# Mutations in a minibinder against NlpE

The target was copper resistance protein NlpE from Pasteurellaceae.

Target sequence: MKKLTLIALATILSACSMLQQKTVSGTYQGTLPCADCEKIEAKLELNNDGTYQYSTIYHKNKEQHPFIEKGTYSWDANKSGVIRLINSDNIAIKVADTYAEFCDASGNTINSKKLNYKLQKVVQ

Starting binder sequence: SEQELKALTIIYFLTLRFKLQRLNRTIKSGMSKENKKEIISILNEIVDLIKSFIKEAIEIIKEDLQ

Predicted starting complex, target first:
């Protein structure tokens, strides 16, 4: 009985470790740069089941154009901490503890001093 | 530099995605006179965006050749 209890606790702890490795879930919000518009407001929702919703509002000529993209994400094979939005042209996102950062096609951060590509994680 | 060209490419790519999304939505709304005018407007915006990207990309490459 005690050995079965310890095995059950170890199994639960292992499941928590796997959930910890998938802690990218959450909501990330911010503003992305735009080549020919005032701004792009963005919200990225990452779910534990491997799905996402990417919501944007494009601000041009005082007009607002909302869009919603849904799909699945997967981890990039070569870049640690990078996911791919499969149904959003395979866009690469580096996910950190407090932000999600848009990357180039190779999954590398852009490191611009003038432009922000980070969406901040919403604290609830 | 390579880093500058990559940065330019992603901002133009994100902006182009928006215009294609607007175009697709407008086409799906039907081919009214207003929607046809909007489609033409979006297509002109795409042309201008591509021209701007090409110009800036060439400038970066020319500087790298120095």
């Amino acid at each position: 009985m005690k050995k079965l209890t310890l095995i059950a606790l170890a199994t639960i702890l292992s499941a928590c470790s796997m959930l910890q490795q998938k802690t990218v879930s959450g909501t990330y919000q911010g503003t992305l740069p735009c080549a020919d518009c005032e701004k792009i407001e963005a919200k990225l929702e990452l779910n534990n089941d491997g799905t996402y919703q990417y919501s944007t509002i494009y601000h041009k000529n005082k007009e607002q154009h909302p869009f919603i993209e849904k799909g699945t994400y997967s981890w990039d094979a070569n870049k640690s901490g990078v996911i791919r939005l499969i149904n959003s042209d395979n866009i690469a996102i580096k996910v950190a503890d407090t932000y999600a950062e848009f990357c180039d096609a190779s999954g590398n951060t852009i490191n611009s001093k003038k432009l922000n590509y980070k969406l901040q994680k919403v604290v609830q | 530099s390579e880093q500058e060209l990559k940065a330019l490419t992603i901002i133009y790519f994100l902006t182009l995605r928006f215009k294609l999304q607007r175009l697709n939505r407008t086409i799906k709304s039907g081919m009214s006179k207003e929607n046809k005018k909007e489609i033409i407007s979006i297509l002109n915006e795409i042309v201008d965006l591509i021209k701007s990207f090409i110009k800036e990309a060439i400038e970066i490459i020319k500087e790298d050749l120095q």

All structures and mutational effects described here came from computation, and none was measured experimentally.

## Thr15→Lys

Replacing Thr15, in the binder's first helix, with lysine was computed to be strongly unfavorable. The threonine had rested against Ala35 and Asp36 in a target loop, hydrogen bonding to the Ala35 backbone. The variant could not be placed reliably on the target. Lysine might seem a natural partner for an aspartate, but it was probably too long for this close approach.

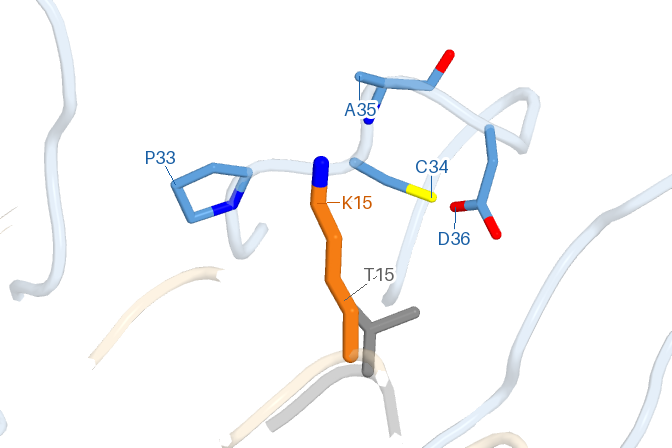
Thr15→Lys, with the old side chain gray, the new one orange, and target Pro33, Cys34, Ala35 and Asp36 blue. Only one of the repeated predictions is pictured each time, with dashes for its possible hydrogen bonds; the text goes by what most predictions agree on, which may be fewer bonds.

## Ile11→Trp + Tyr12→Ser + Gln21→His

Together, these three first-helix mutations gave a far poorer predicted binder than the starting design. Ile11 had covered target Pro33, Cys34 and Ala35, Tyr12 had touched the same alanine, and Gln21 had met target Phe67 and hydrogen bonded to Glu69. No dependable complex emerged. Tryptophan may have crowded the loop, although the three effects could not be separated.

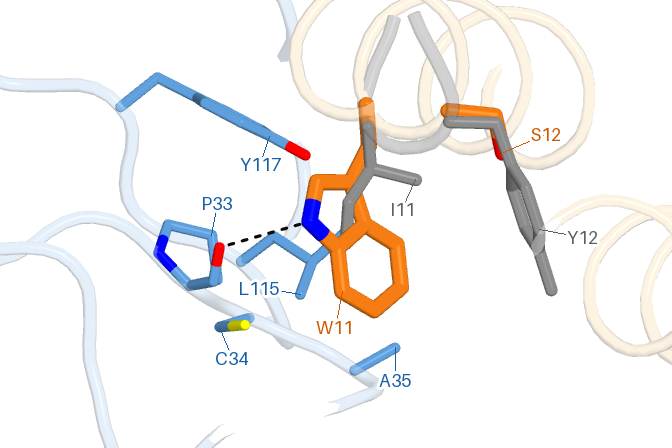
Ile11→Trp and Tyr12→Ser beside target Pro33, Cys34, Ala35, Leu115 and Tyr117.

## Arg17→Ile

Isoleucine in place of Arg17 was expected to reduce affinity sharply. From the first helix, the arginine had formed salt bridges with target Glu69 and Asp89 while lying against Ile91. The variant had no convincing binding mode, suggesting that a hydrophobic side chain could not stand in for those charge pairs.

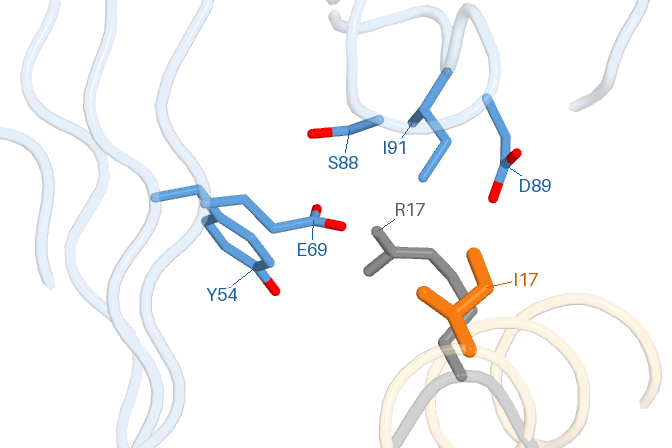
Arg17→Ile with target Tyr54, Glu69, Ser88, Asp89 and Ile91.

## Leu49→Tyr

The Tyr49 variant, altered in the second helix, was a much poorer predicted binder. Leucine had touched target Asp36, and tyrosine reached Ala35 as well. However, binder Thr15 lost its packing and hydrogen bond with that alanine and picked up target Tyr58. The larger ring apparently gained its contact at the threonine's expense.

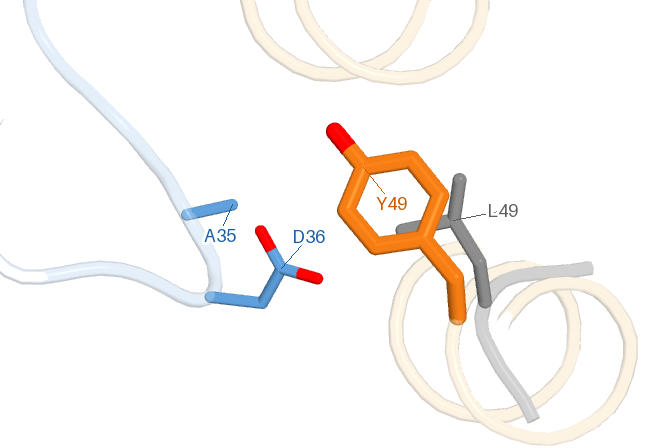
Leu49→Tyr next to target Ala35 and Asp36.

## Gln21→Phe

Predicted affinity was essentially unchanged when Gln21 became phenylalanine, so the starting design remained the best so far. The ring kept the contact with target Phe67 and lay against Glu69, where glutamine had made a hydrogen bond. Either that bond contributed little or the new packing made up for it.

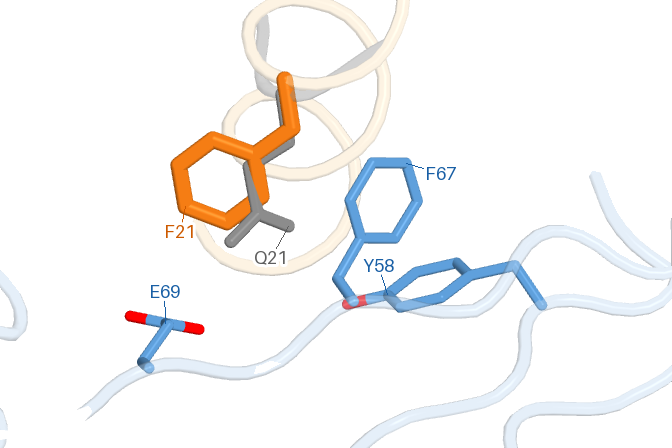
Gln21→Phe with target Tyr58, Phe67 and Glu69.

## Thr15→His + Arg17→Lys + Phe18→Trp

This triple mutation in the first helix was computed to be highly unfavorable. It altered the residue bonded to the target's Ala35 backbone, the arginine bridging target Glu69 and Asp89, and the ring resting on target Tyr58 and Phe67. No trustworthy complex was obtained. Keeping a positive charge at position 17 was not enough in this combination, but no single mutation could be blamed.

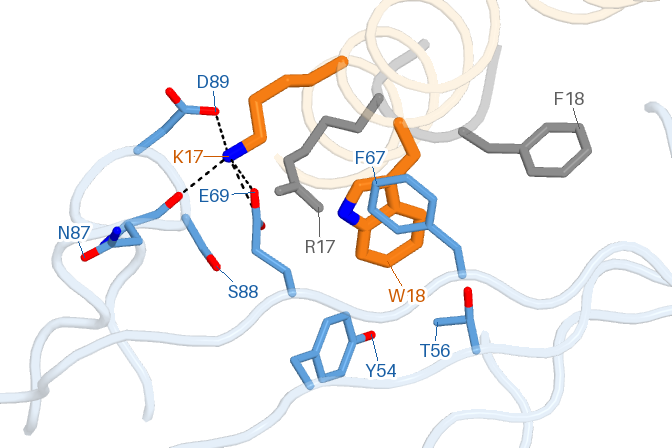
Phe18→Trp and Arg17→Lys among target residues including Phe67, Glu69 and Asp89.

## Arg17→Glu

Reversing the charge at position 17 was expected to reduce affinity greatly. The variant found no reliable position on the target, presumably because glutamate would face the like charges of target Glu69 and Asp89, arginine's former partners. Along with the isoleucine result, this pointed to a need for positive charge here.

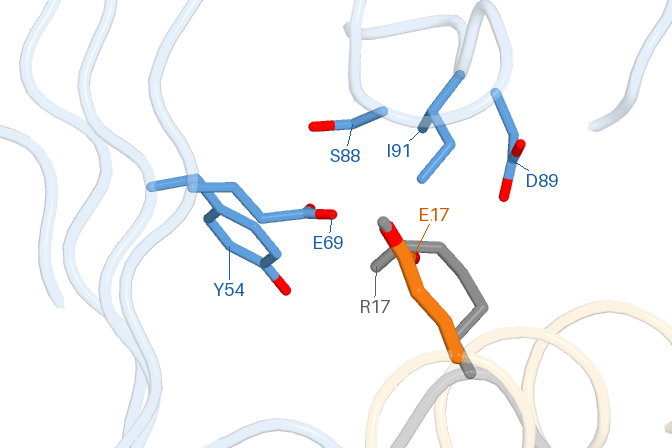
Arg17→Glu near target Tyr54, Glu69, Ser88, Asp89 and Ile91.

## Ile11→Val

Shortening Ile11 to valine was computed to be favorable, and this variant became the best design so far. Valine, also β-branched but one carbon smaller, covered the same target residues, Pro33, Cys34 and Ala35. It may have sat more comfortably against the loop, though the unchanged contacts offered no clear explanation.

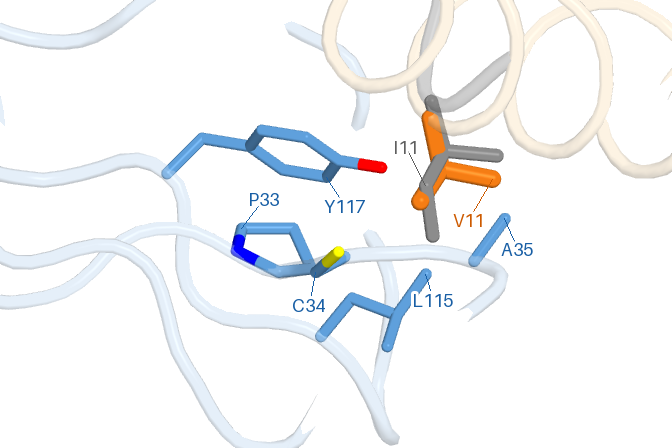
Ile11→Val with target Pro33, Cys34, Ala35, Leu115 and Tyr117.

## Ile10→Leu

Added to the Val11 design, leucine at the neighboring position was expected to enhance affinity and was carried forward. It kept isoleucine's contacts with target Ile110 and Tyr117 but exchanged Asp104 for Phe102, a more suitable partner for a hydrocarbon side chain.

Nearby, binder Gln3 gained a hydrogen bond to the target's Asn111 backbone, binder Lys6 met target Ile110, and the backbone of binder Val11 bonded to target Tyr117. The different branching seemed to let this end of the helix settle more closely.

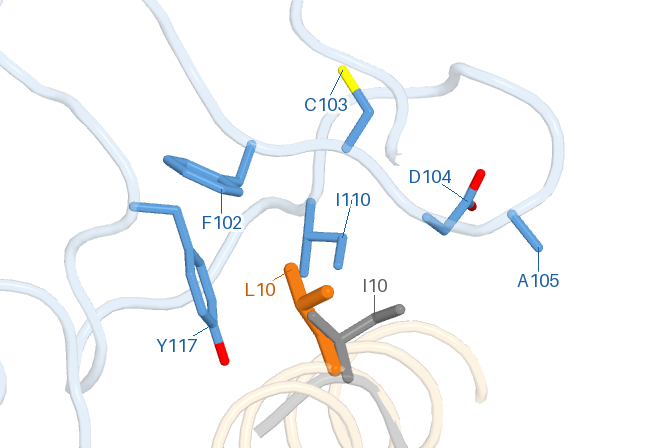
Ile10→Leu among target residues including Phe102, Asp104, Ile110 and Tyr117.

## Leu14→Trp

Tryptophan at position 14 made a far poorer predicted binder than the Leu10 and Val11 design. Leucine had packed from the first helix against target Phe102 and Tyr117. The indole kept both, added target Leu32 and Pro33, and hydrogen bonded to the proline's backbone, while binder Val11 gained packing with target Tyr117.

Yet binder Gln3, Lys6 and Leu10 lost their recently acquired contacts with target Asn111, Ile110 and Phe102, respectively. The bulky ring probably levered the start of the helix out of place.

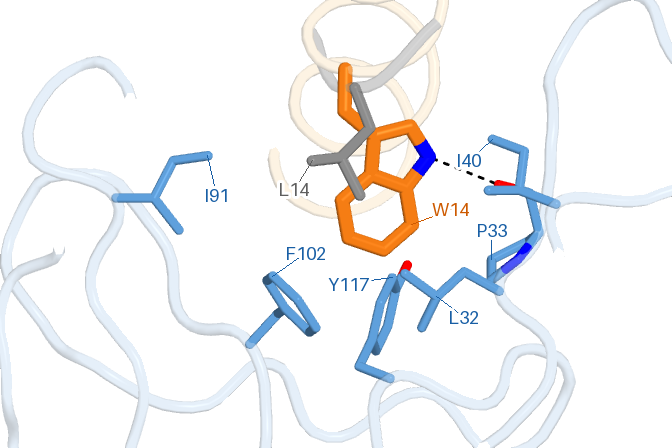
Leu14→Trp with target Leu32, Pro33, Ile40, Ile91, Phe102 and Tyr117.

## Val11→Lys

Changing Val11 to lysine produced a better predicted binder, which took over as the best design so far. Like valine, lysine lay against target Pro33, Cys34, Ala35 and Leu115, with its backbone bonded to Tyr117. Elsewhere, binder Arg22 lost touch with target His65. Lysine's methylene groups could plausibly supply the same nonpolar packing, but no new salt bridge appeared and the contacts did not account for the gain.

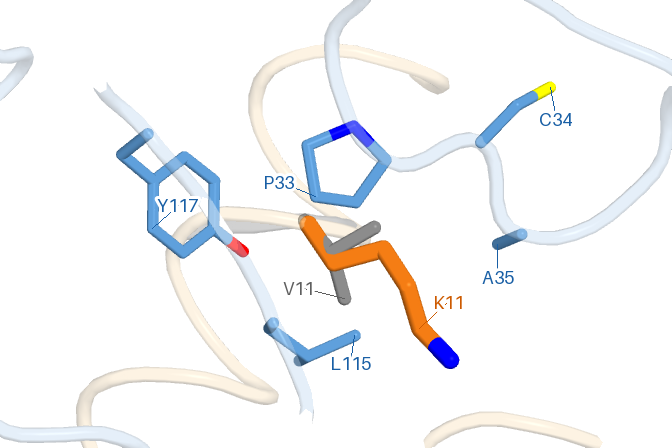
Val11→Lys beside target Pro33, Cys34, Ala35, Leu115 and Tyr117.

## Gln21→Leu

Leucine at position 21 was computed to be neutral and was not retained. Like phenylalanine, it touched target Phe67 and Glu69 without glutamine's hydrogen bond. Two quite different nonpolar replacements had thus been tolerated, suggesting that the bond was dispensable.

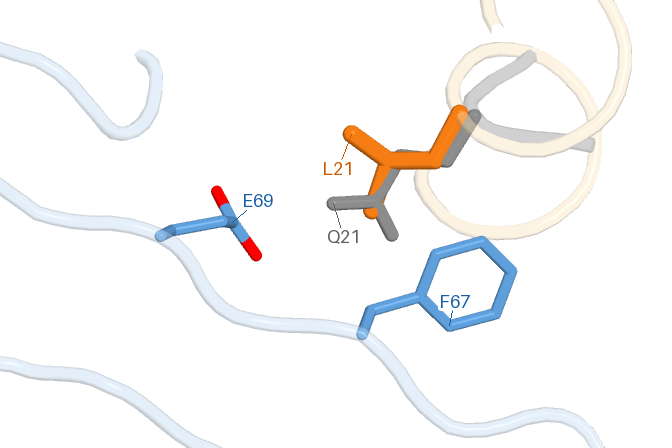
Gln21→Leu with target Phe67 and Glu69.

## Phe53→Tyr

No appreciable change in affinity was expected from tyrosine at position 53, and phenylalanine stayed. Neither residue made a persistent contact with the target from this second-helix site, so the added hydroxyl had no evident partner across the interface.

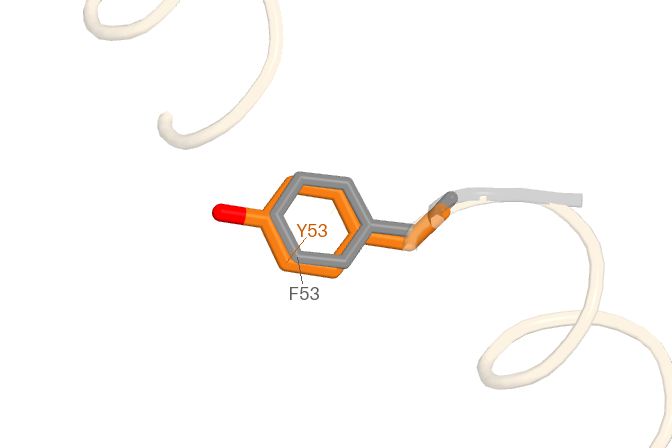
Phe53→Tyr, with no target residue near enough to be drawn.

## Arg25→Pro

The Pro25 variant was a comparable predicted binder and was not taken further. Arginine had hydrogen bonded to the backbone of target Pro66 and leaned on Phe67, whereas proline made no lasting contact. Since even a residue that usually disrupts helices was tolerated, this late part of the first helix probably contributed little.

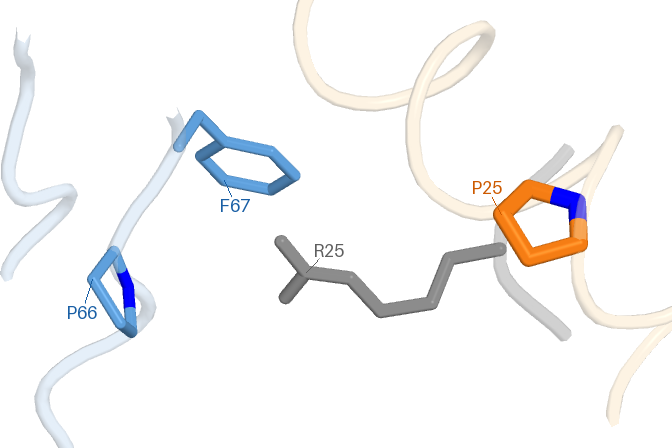
Arg25→Pro near target Pro66 and Phe67.

## Tyr12→Phe

Removing the hydroxyl of Tyr12 left computed affinity about the same, and tyrosine was kept. Position 12 no longer held against target Ala35 and binder Leu49 lost target Asp36, while binder Arg22 regained target His65. These contacts appeared to be minor, or else their effects cancelled.

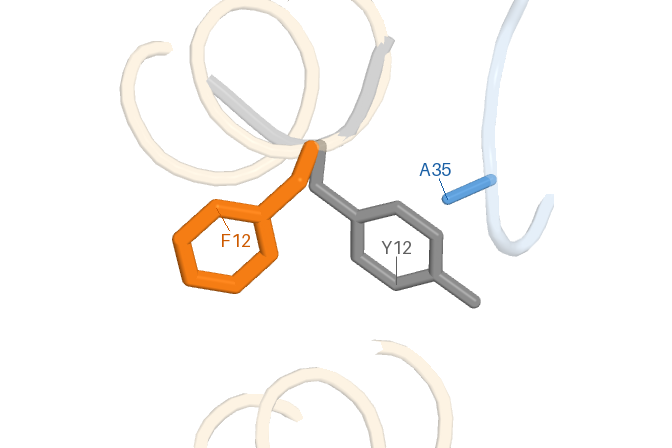
Tyr12→Phe beside target Ala35.

## Leu14→Asp

Aspartate in place of Leu14 was computed to be very unfavorable. In the best design so far, leucine sat among target Leu32, Phe102 and Tyr117, but aspartate only grazed the tyrosine. Binder Lys6 and Phe13 also lost their packing on target Ile110 and Ile91, although binder Arg22 recovered target His65. A short, charged side chain likely left this hydrophobic patch unfilled and was costly to bury. Given the tryptophan result, both size and polarity seemed to matter.

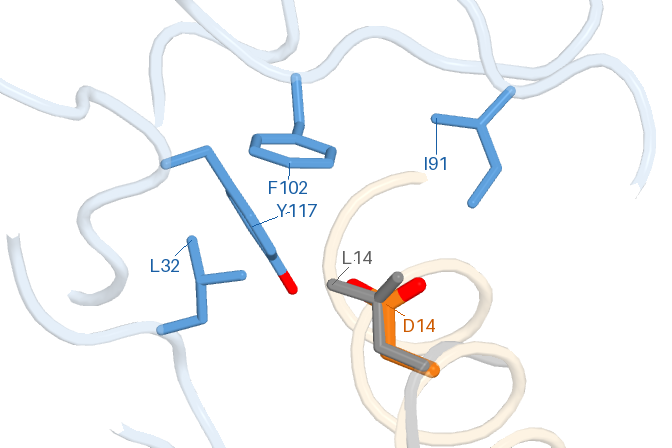
Leu14→Asp with target Leu32, Ile91, Phe102 and Tyr117.

## Phe18→Val + Lys19→Asn + Ser29→Lys

These three first-helix mutations were together expected to enhance affinity, and all joined Leu10 and Lys11 in the best design so far. Valine preserved phenylalanine's contacts with target Tyr58 and Phe67. Lys19 had formed a salt bridge with target Asp36 and a hydrogen bond with Tyr58, but it also lay near the positive charge of target Lys60. Asparagine hydrogen bonded to both partners without that repulsion.

Binder Thr15 also regained packing on target Asp36, while position 29 made no stable contact before or after. Relief of the charge conflict was a plausible cause, but no variant isolated it.

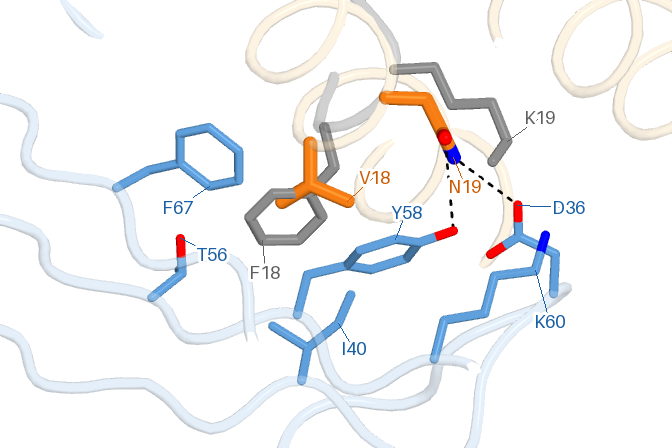
Phe18→Val and Lys19→Asn among target residues including Asp36, Tyr58, Lys60 and Phe67.

## Ala7→Leu + Phe13→Pro + Glu45→Asp

This combination was a poorer predicted binder and was set aside. Leu7 reached target Ile110, Ser112 and Leu115 but lacked the hydrogen bond from alanine's backbone to target Tyr117. Pro13 gave up phenylalanine's contact with target Ile91. In the second helix, Asp45 kept the salt bridge to target Lys60 and avoided glutamate's closeness to target Asp36.

Binder Leu10 gained target Cys103, but binder Lys6 lost its salt bridge to target Asp104, and binder Lys11 and Leu14 lost target Leu115 and Leu32, respectively. A mid-helix proline may have distorted the binding face, though the other mutations could also have contributed.

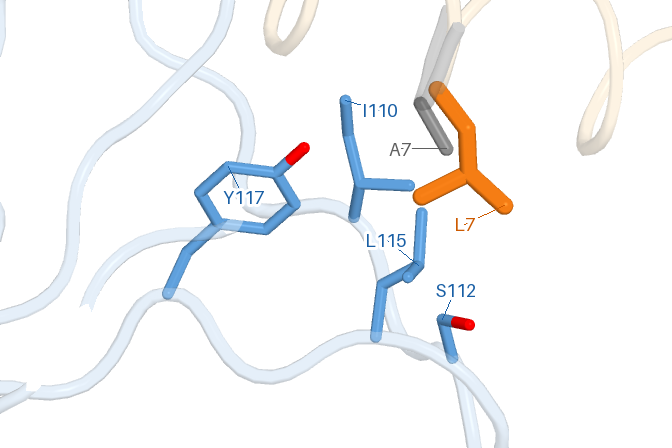
Ala7→Leu with target Ile110, Ser112, Leu115 and Tyr117.

## Ile10→Leu + Ile11→Lys + Phe18→Val + Lys19→Asn + Ser29→Lys

The best design overall carried these five mutations. It was a far better predicted binder than the starting design, and its interface was modelled with confidence.

Final binder sequence: SEQELKALTLKYFLTLRVNLQRLNRTIKKGMSKENKKEIISILNEIVDLIKSFIKEAIEIIKEDLQ

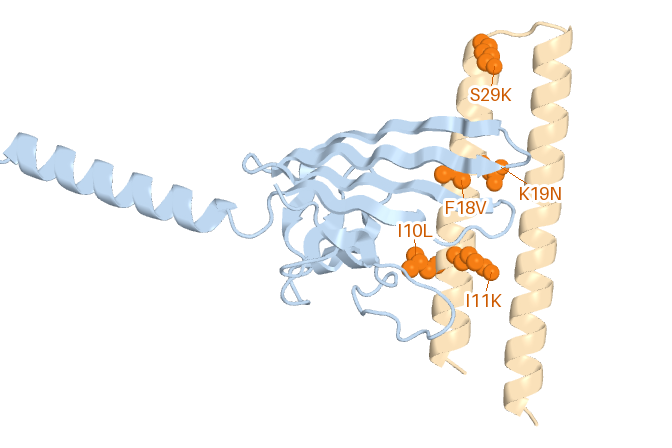
The whole final complex, with the target pale blue, the binder pale orange and the side chains that differ from the start as orange spheres.

## What NlpE wanted from a binder

The predictions favored an interface carried by the binder's first helix, particularly positions 10, 14, 15 and 17. Leucines at 10 and 14 suited the hydrophobic surface around target Phe102 and Tyr117. A small threonine at 15 bonded to the target's Ala35 backbone, and arginine at 17 paired with target Glu69 and Asp89. At position 11, against the target's Pro33 to Ala35 loop, lysine was preferred to valine, and valine to isoleucine. A compact hydrophobic residue at 18 and a neutral hydrogen-bonding one at 19 were favored as part of a combination with Lys29.

The models argued against tryptophan or aspartate at 14, lysine at 15, loss of the positive charge at 17 and tyrosine at 49, and less certainly against proline at 13. Binder positions 21, 25 and 53 accepted the single mutations tried, as position 12 accepted phenylalanine, without any predicted gain.